# Side-chain changes in a nanobody against a carboxymuconolactone decarboxylase-like domain

The largely helical site on this carboxymuconolactone decarboxylase-like domain-containing protein from Friedmanniomyces endolithicus mixes hydrophobic side chains with charges of both signs. A binder must cover the former without leaving the latter buried and unpaired. All structures and binding changes described here were computed from modelled interfaces rather than measured.

Target sequence: MLVGLGEATQGVLPLDAREVVSLVCAAHFGSVYATQAHTEIAMKLKLLSHAQCQSITAGEKAEGMSEVGNLAYETAYFLLNVRGPLSQELWDQCLRAFGKEGTVGLVHYVALCTWTSIALNAAM

Starting nanobody: EVQLVESGGGVVQPGGSLRLSCAASGSTLSRYDVAWYRQAPGKQRELVALIEYGDDTNSADSVKGRFTISRVNAKDTVYLQMNSLRPEDTALYYCYMLKHLGVFYGAYWGQGTLVTVSS

Predicted starting complex, target first:
């Protein structure tokens, strides 16, 4: 089940957006190993610069990201930090950038990265 | 255990073409992000091309227009088509696969296939 959710969300999200979500979630939950690993992945695959990864892990929006990277950051940050429903404004921006499947996939990817960050912290 | 196997390397003259293949055992390739890296003697391993699960692709500036990464899902194989080869493309070429599960990941490397471009 969990592997099937991962596969379903990966195919609808650009890799840079997936790495942004991973970094936001890992930093939010204090998963130092995951933060370091995803920084390395993002840099190795030329998805994000070191400075961009540092900003994200410090809880700040990075400069110079793609449109999909910016939306991935804002959506993940909102879902993790703001109580209540996702804002209509962010939802509509995500629909324009990702489509319906991509927007649903983004939300579920944040949930998956949250789940795995908590699980990692519990096991470490 | 996931293992990646590259093939298709060889010796070719400048201006020639080669097609590298990457296949996996213990996993599929068609549902994950796959890249080609290369390492020339005395140099660091560098990213050549990336194909994302969603099939978006990107190539390094040094090979853009000459190399094309692709995936054939029916064969569960990722290819690197290398055209207009130059002596500076001589390197050991590695397949790389990134498997995500949220913040968990696995990164897998093949053993490499040698490409030599020389007269």
């Amino acid at each position: 089940m969990l592997v099937g959710l991962g596969e379903a969300t990966q195919g609808v999200l650009p890799l840079d957006a997936r790495e942004v979500v991973s970094l936001v979630c890992a930093a939010h939950f204090g998963s130092v190993y995951a933060t370091q690993a995803h920084t390395e992945i993002a840099m190795k695959l030329k998805l994000l610069s070191h400075a961009q990864c540092q900003s994200i892990t410090a809880g700040e929006k990075a400069e110079g990201m793609s449109e999909v990277g910016n939306l991935a950051y804002e959506t993940a940050y909102f879902l993790l930090n703001v109580r209540g429903p996702l804002s209509q404004e962010l939802w509509d921006q995500c629909l324009r950038a990702f489509g319906k499947e991509g927007t649903v996939g983004l939300v579920h990817y944040v949930a998956l990265c949250t789940w795995t960050s908590i699980a990692l912290n519990a096991a470490m | 255990e996931v293992q990646l196997v590259e093939s298709g390397g060889g010796v070719v003259q400048p201006g020639g073409s080669l097609r590298l293949s990457c296949a996996a055992s213990g996993s599929t390739l068609s549902r994950y992000d796959v890249a080609w890296y290369r390492q020339a003697p005395g140099k660091q391993r560098e990213l050549v091309a990336l194909i994302e699960y969603g099939d978006d692709t990107n190539s390094a500036d040094s090979v853009k227009g000459r190399f094309t990464i692709s995936r054939v899902n029916a064969k569960d194989t990722v290819y690197l088509q290398m055209n207009s080869l130059r002596p500076e493309d001589t390197a050991l070429y590695y397949c790389y696969m990134l498997k995500h599960l949220g913040v968990f990941y696995g990164a897998y490397w093949g053993q490499g296939t040698l490409v030599t471009v020389s007269s």

Numbering is sequential along each chain, not an antibody scheme. Mutations are in the binder, and the residues they contact belong to the target. Each step was built on and compared with the current lead, initially the starting nanobody.

## 1. p.Leu98Tyr

Leu98 in CDR3 packed against target Ile41. Predicted affinity decreased sharply with tyrosine. No reliable pose emerged; the larger ring may not have fitted in this background.

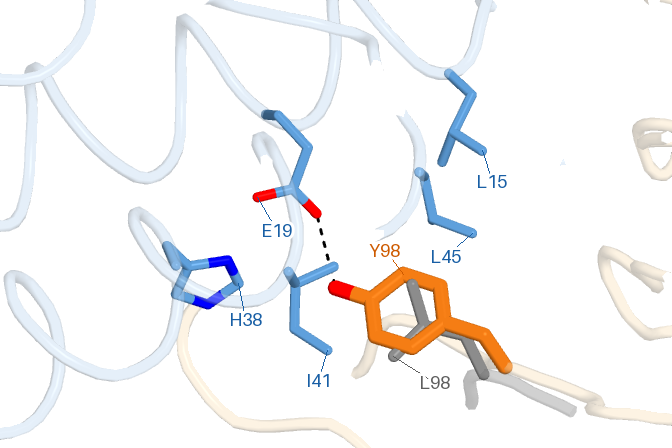
p.Leu98Tyr near target Leu15, Glu19, His38, Ile41 and Leu45, with the old side chain gray, the new one orange and target residues blue. The close-ups each come from a single predicted structure, whose polar contacts are dashed; the text goes by what most predictions agree on, which may be fewer bonds.

## 2. p.Arg31Asp

Arg31 in CDR1 formed a salt bridge with target Glu7. The calculation strongly disfavored aspartate and found no dependable pose. Replacing attraction with like-charge repulsion was the likely cause.

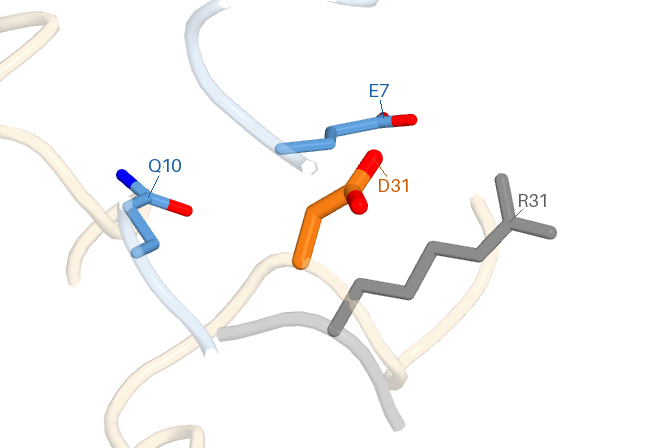
p.Arg31Asp, overlaid on the earlier pose, near target Glu7 and Gln10.

## 3. p.Arg31Lys/p.Tyr96Phe/p.Gly102Lys

Arg31 paired with target Glu7, while in CDR3 Tyr96 rested on Leu45 and Gly102 grazed residues including His38, Leu112 and Thr116. The variant came out far behind in the prediction, with an uncertain pose. The first two mutations were conservative, making crowding by Lys102 a plausible but untested explanation.

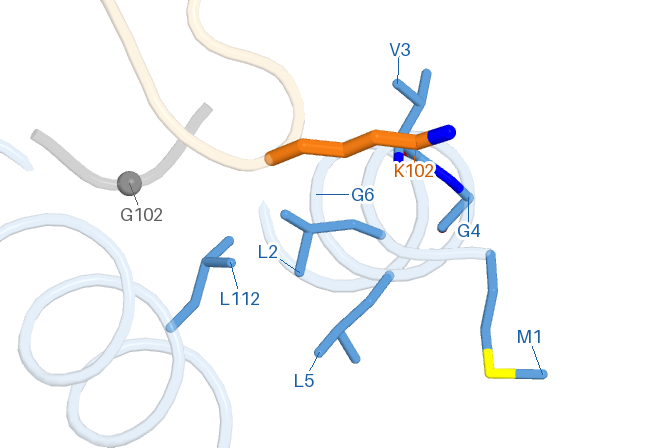
p.Gly102Lys, overlaid on the earlier pose, near target Met1 through Gly6 and Leu112.

## 4. p.Tyr32His

Tyr32 in CDR1 only brushed target Glu7. Histidine was favored by the calculation and entered the current lead. It made no persistent target contact. Binder Leu101 traded Leu2 for Gly6, and binder His100 lost its hydrogen bond to Glu19, but these shifts did not explain the gain.

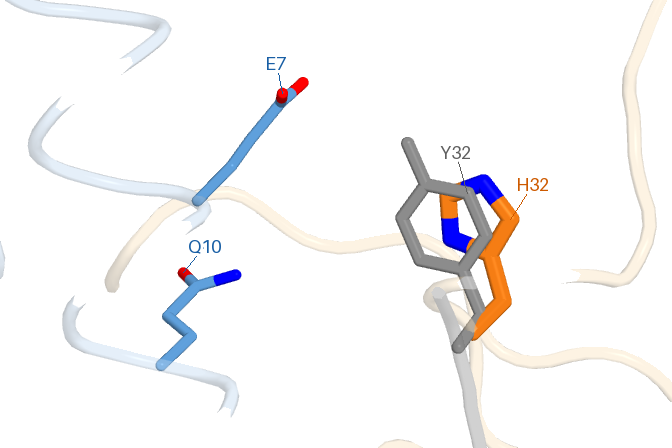
p.Tyr32His near target Glu7 and Gln10.

## 5. p.Gly54Leu/p.His100Trp

Gly54 in CDR2 skimmed target Gly11; His100 in CDR3 hydrogen-bonded to Arg18 and, through its backbone, Gln10. The pair was predicted to be very harmful. No credible pose remained, and added bulk at either position could have been responsible.

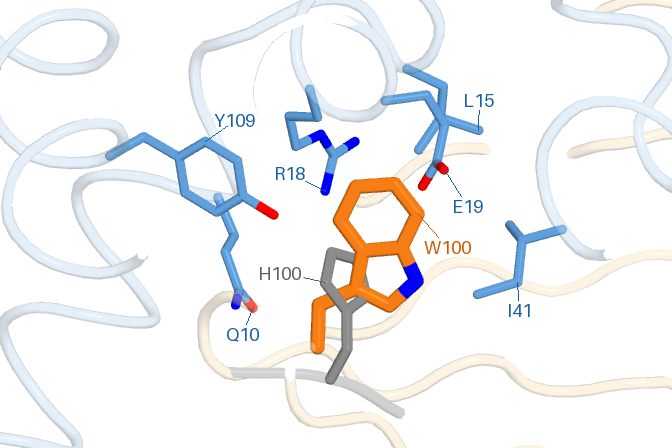
p.His100Trp near target Gln10, Leu15, Arg18, Glu19, Ile41 and Tyr109.

## 6. p.Tyr53Ile/p.Ala107Glu

Tyr53 in CDR2 covered target Glu7, Gln10 and Gly11 and hydrogen-bonded to the Glu7 backbone. Ala107 in CDR3 had no lasting contact. Predicted affinity increased, and both mutations were carried forward.

Ile53 retained the Gln10 and Gly11 packing, Glu107 formed a salt bridge with Lys44, and binder Leu101 returned from Gly6 to Leu2. The new charge pair may have helped, although neither mutation was tested alone.

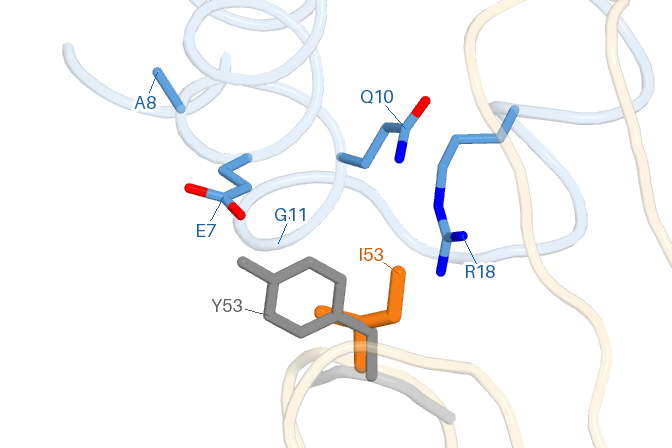
p.Tyr53Ile near target Glu7, Ala8, Gln10, Gly11 and Arg18.

## 7. p.Ile53Phe/p.Leu98Tyr/p.Leu101Val

Ile53 lay on target Gln10 and Gly11, Leu98 on Ile41, and CDR3 Leu101 on Leu2, Val3 and Leu112. The combination came out ahead in the prediction and became the current lead.

Phe53 reached Glu7 again, and Val101 kept Leu2 and Leu112. Tyr98 packed against Leu15, Glu19, Ile41 and Leu45 and hydrogen-bonded to Glu19 and His38, while binder His100 gained bonds to Gln10 and Tyr109. Since tyrosine was disfavored in step 1, its fit probably depended on other mutations, perhaps a loop adjustment allowed by the smaller Val101.

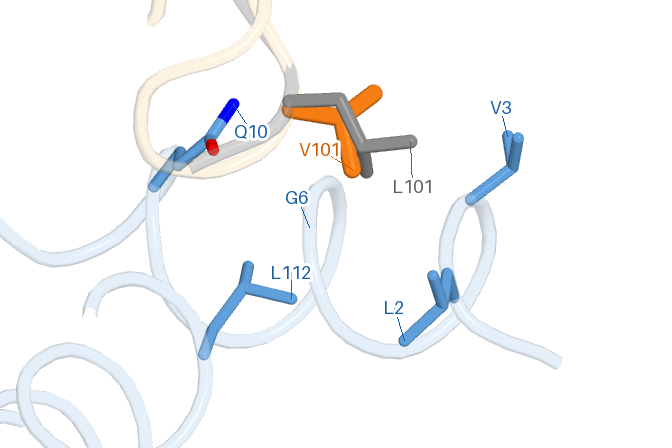
p.Leu101Val near target Leu2, Val3, Gly6, Gln10 and Leu112.

## 8. p.Ala35Val/p.Glu52Tyr/p.Tyr96Asp

Ala35 in CDR1 grazed target Leu45, Glu52 in CDR2 packed on Leu15 and hydrogen-bonded to its backbone, and Tyr96 covered Lys44 and Leu45. Predicted affinity decreased steeply.

Val35 added nothing, while Tyr52 and Asp96 made only glancing contacts. Binder Arg31 lost its salt bridge and framework Tyr37 its bond to the Lys44 backbone, suggesting a wider displacement.

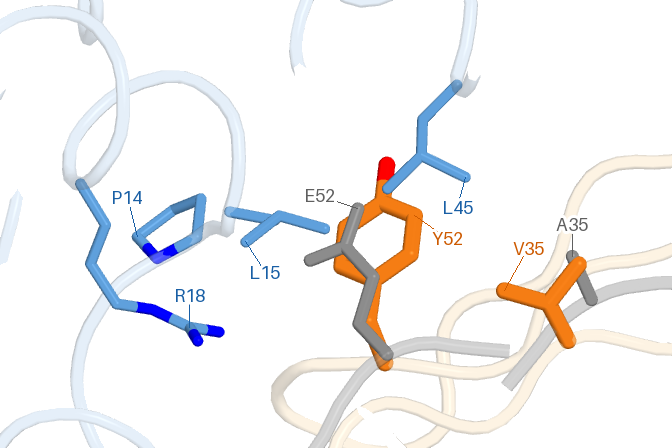
p.Glu52Tyr and p.Ala35Val near target Pro14, Leu15, Arg18 and Leu45.

## 9. p.Phe53Trp/p.Tyr98Asn/p.Phe104Val

Phe53 covered target Glu7, Gln10 and Gly11, Tyr98 spanned Leu15 to Ile41 and Leu45, and CDR3 Phe104 touched Thr116 and Leu120. This set was heavily disfavored by the calculation.

Trp53 kept the same partners, but Asn98 merely grazed Ile41 and Val104 lost Leu120. Shrinking the CDR3 aromatics probably left hydrophobic surface uncovered.

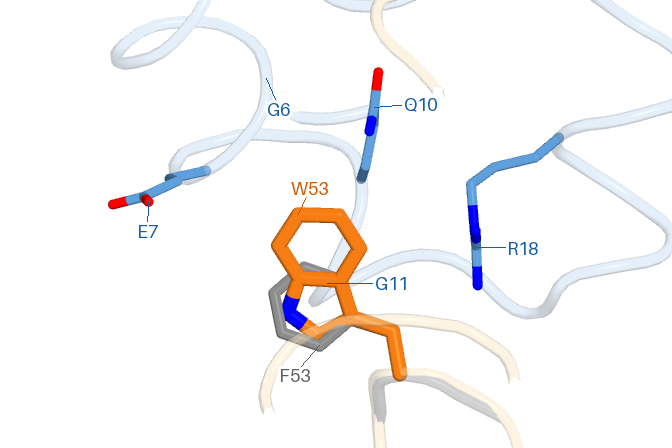
p.Phe53Trp near target Gly6, Glu7, Gln10, Gly11 and Arg18.

## 10. p.Gly102Arg

The Gly102 backbone hydrogen-bonded to target Gln10. Arginine was predicted to be highly harmful. It only brushed Val3, and binder Tyr98 lost Leu15 and Glu19 packing and its His38 bond. As suspected for lysine, a long, charged side chain seemed incompatible with the loop's seating.

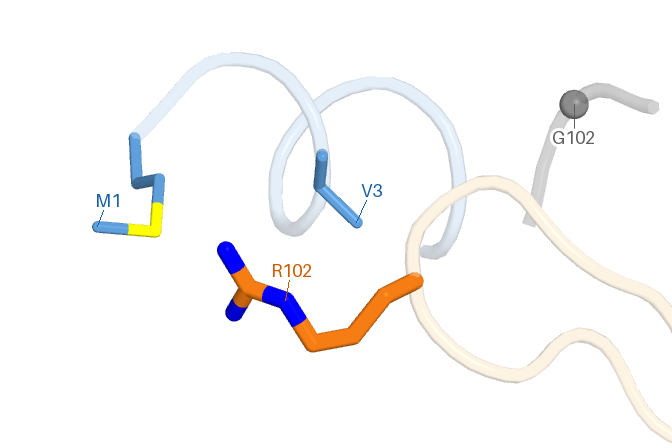
p.Gly102Arg near target Met1 and Val3, with the old binder overlaid on the new pose.

## 11. p.Arg31Gly/p.Val101Asn

Arg31 supplied the salt bridge to target Glu7, and Val101 packed against Leu2 and Leu112. The variant fell far behind in the prediction. Gly31 could not form the bridge, and polar Asn101 hardly engaged the leucines. Either loss could have mattered.

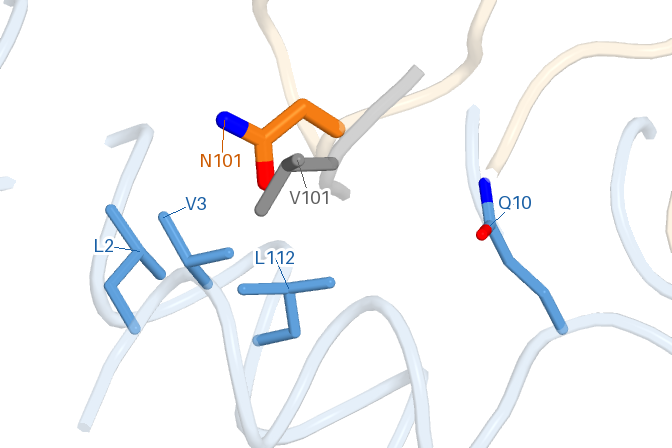
p.Val101Asn near target Leu2, Val3, Gln10 and Leu112.

## 12. p.Leu50Phe/p.Val103Thr/p.Tyr105Phe

Leu50 in CDR2 touched target Leu15. In CDR3, Val103 sat among Ser22, Ala34, Cys113 and Thr116, and Tyr105 lay on Tyr33, Ala37 and Ile41, hydrogen-bonding to Tyr33. Predicted affinity decreased.

Phe50 made only loose contacts, and Phe105 lost the hydrogen bond. Thr103 gained bonds to Thr116 and Ser117 but gave up Ala34 and Thr116 packing. The new polar contacts apparently did not offset these losses.

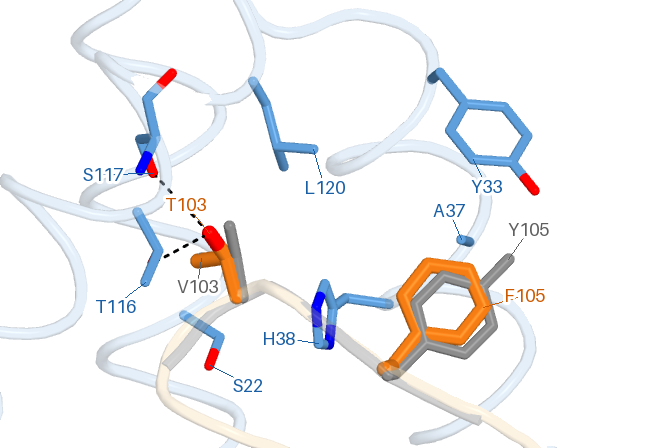
p.Val103Thr and p.Tyr105Phe near target Ser22, Tyr33, Ala37, His38, Thr116, Ser117 and Leu120.

## 13. p.Tyr98Phe/p.Val103Leu

The Tyr98 hydroxyl bonded to target Glu19 and His38, and Val103 occupied the pocket by Ser22 and Cys113. The pair was predicted to be harmless but offered no clear gain, so it was not retained.

Phe98 preserved the ring's packing without the hydrogen bonds. Leu103 reached Ala26, His38, Ser117 and Leu120. Either the hydroxyl was dispensable or the extra packing compensated.

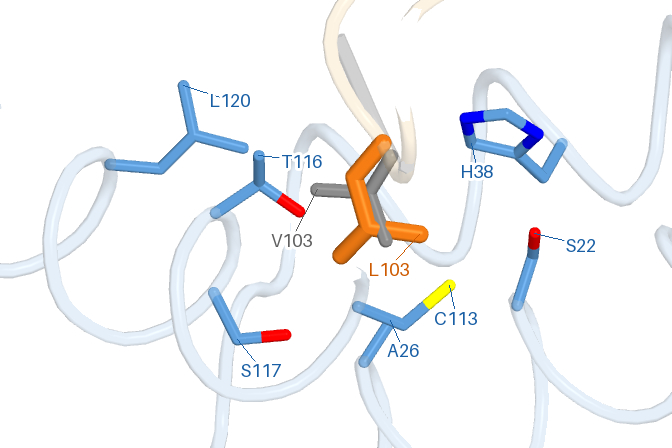
p.Val103Leu near target Ser22, Ala26, His38, Cys113, Thr116, Ser117 and Leu120.

## 14. p.Gly54Arg/p.His100Trp

Gly54 lay lightly against target Gly11, and His100 hydrogen-bonded to Gln10, Arg18 and Tyr109. The calculation strongly disfavored the pair.

Arg54 packed along Gly11 through Pro14, and Trp100 touched Gln10 and Arg18 without hydrogen bonding. Losing the histidine's polar network could also explain step 5, although Gly54 was replaced both times.

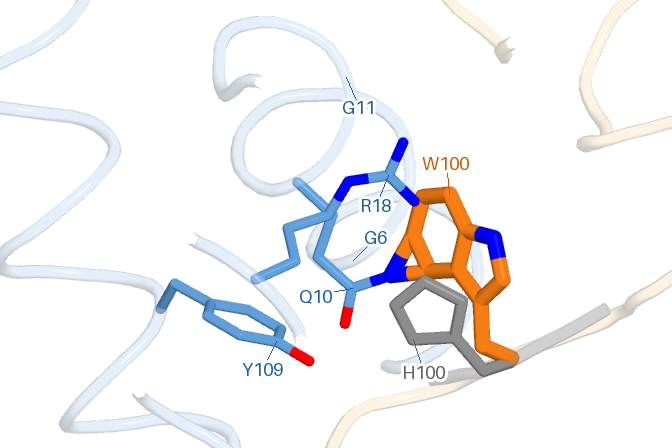
p.His100Trp near target Gly6, Gln10, Gly11, Arg18 and Tyr109.

## 15. p.Glu52Tyr

Glu52 contacted target Leu15 and hydrogen-bonded to its backbone. With tyrosine alone, predicted affinity decreased greatly. The ring still touched Leu15, but the bond disappeared, as did binder Leu50's packing there. Bulk evidently could not replace a well-placed carboxylate.

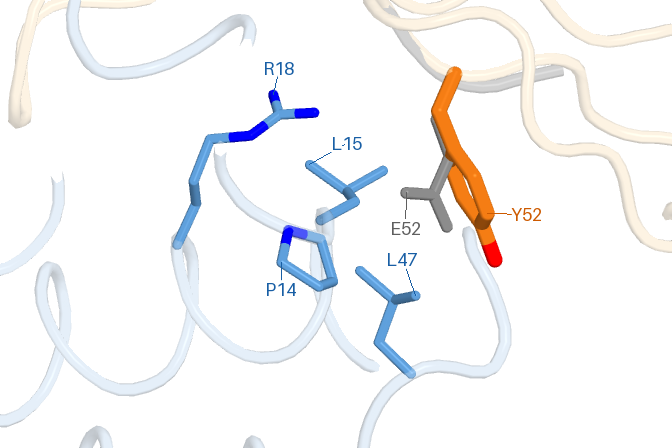
p.Glu52Tyr near target Pro14, Leu15, Arg18 and Leu47.

## 16. p.Tyr98Arg/p.Tyr105Phe

Tyr98 lay among target Leu15, Glu19, Ile41 and Leu45, and Tyr105 bonded to Tyr33. These mutations came out far behind in the prediction.

Arg98 formed a salt bridge with Glu19 but approached the like-charged Arg18 and lost the leucine contacts. Phe105 lost Tyr33. Repulsion and poorer packing probably outweighed the bridge.

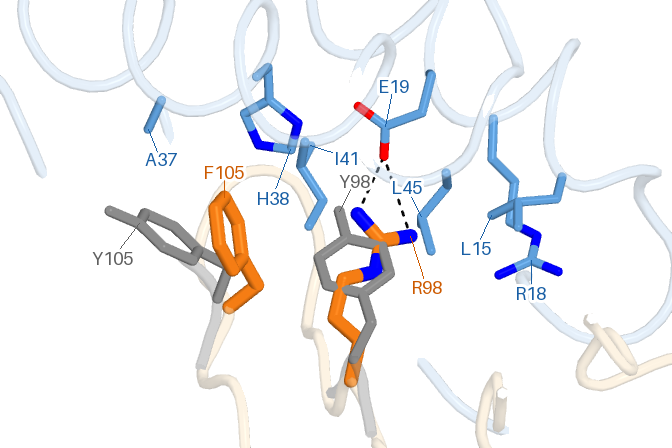
p.Tyr98Arg and p.Tyr105Phe near target Leu15, Arg18, Glu19, Ala37, His38, Ile41 and Leu45.

## 17. p.Asp33Gln/p.Val101Gln/p.Glu107Ile

Asp33 in CDR1 paired with target Arg18, Glu107 with Lys44, and Val101 touched Leu2 and Leu112. Together, the mutations were predicted to be severely harmful, and no trustworthy pose was obtained. Removing the acidic partners while making a hydrophobic contact polar offered several possible causes.

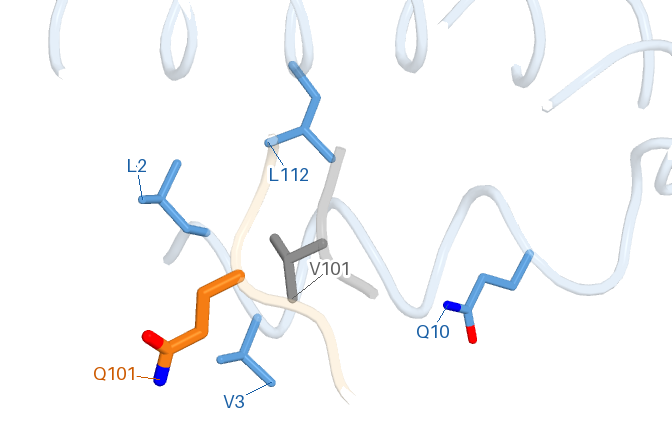
p.Val101Gln near target Leu2, Val3, Gln10 and Leu112.

## 18. p.Glu52Asp/p.Gly54Glu

Glu52 bonded to the target Leu15 backbone, and Gly54 skimmed Gly11. The variant was markedly disfavored by the calculation.

Asp52, probably too short, lost the bond, and Glu54 only grazed Val12. Binder Arg31 exchanged its Glu7 salt bridge for a hydrogen bond to that residue's backbone.

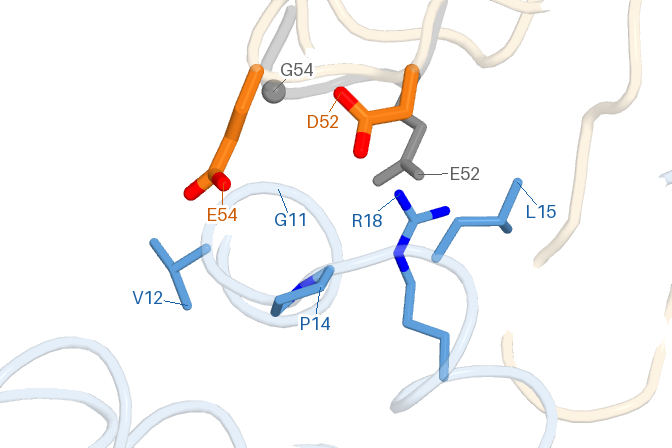
p.Glu52Asp and p.Gly54Glu near target Gly11, Val12, Pro14, Leu15 and Arg18.

## What the predictions favor

The best design was that of step 7, carrying p.Tyr32His/p.Tyr53Phe/p.Leu98Tyr/p.Leu101Val/p.Ala107Glu relative to the start. It came out far ahead of the starting nanobody in the prediction, with a confidently modelled interface.

Final nanobody: EVQLVESGGGVVQPGGSLRLSCAASGSTLSRHDVAWYRQAPGKQRELVALIEFGDDTNSADSVKGRFTISRVNAKDTVYLQMNSLRPEDTALYYCYMYKHVGVFYGEYWGQGTLVTVSS

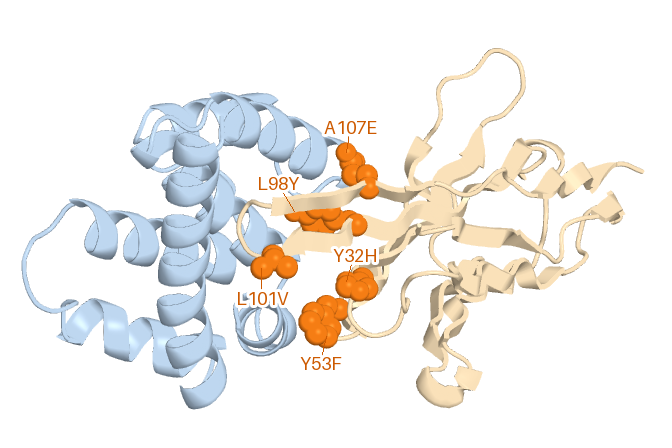
The final complex, with the target pale blue, the binder pale orange and side chains differing from the start as orange spheres.

The predictions favored complementary charges: binder Arg31, Asp33 and Glu107 opposite target Glu7, Arg18 and Lys44, respectively. They also favored Glu52 reaching the target Leu15 backbone and His100 bonding to target Gln10, Arg18 and Tyr109. His32 helped for reasons that remained unclear.

For packing, the favored binder had aliphatic residues at 50, 101 and 103 and aromatics at 53, 96, 104 and 105, while framework Tyr37 and Leu47 covered target Lys44 through Lys46. An aromatic at 98 suited the target's Leu15, Ile41 and Leu45 patch, but only alongside other mutations. Many of these preferences rested on combined changes.

The clearest things to avoid, by the calculation, were an acid at binder position 31, tyrosine at 52 and a long basic side chain in place of Gly102. Combinations that replaced Gly54, put tryptophan at 100, made 101 polar, or placed asparagine or arginine at 98 were also disfavored.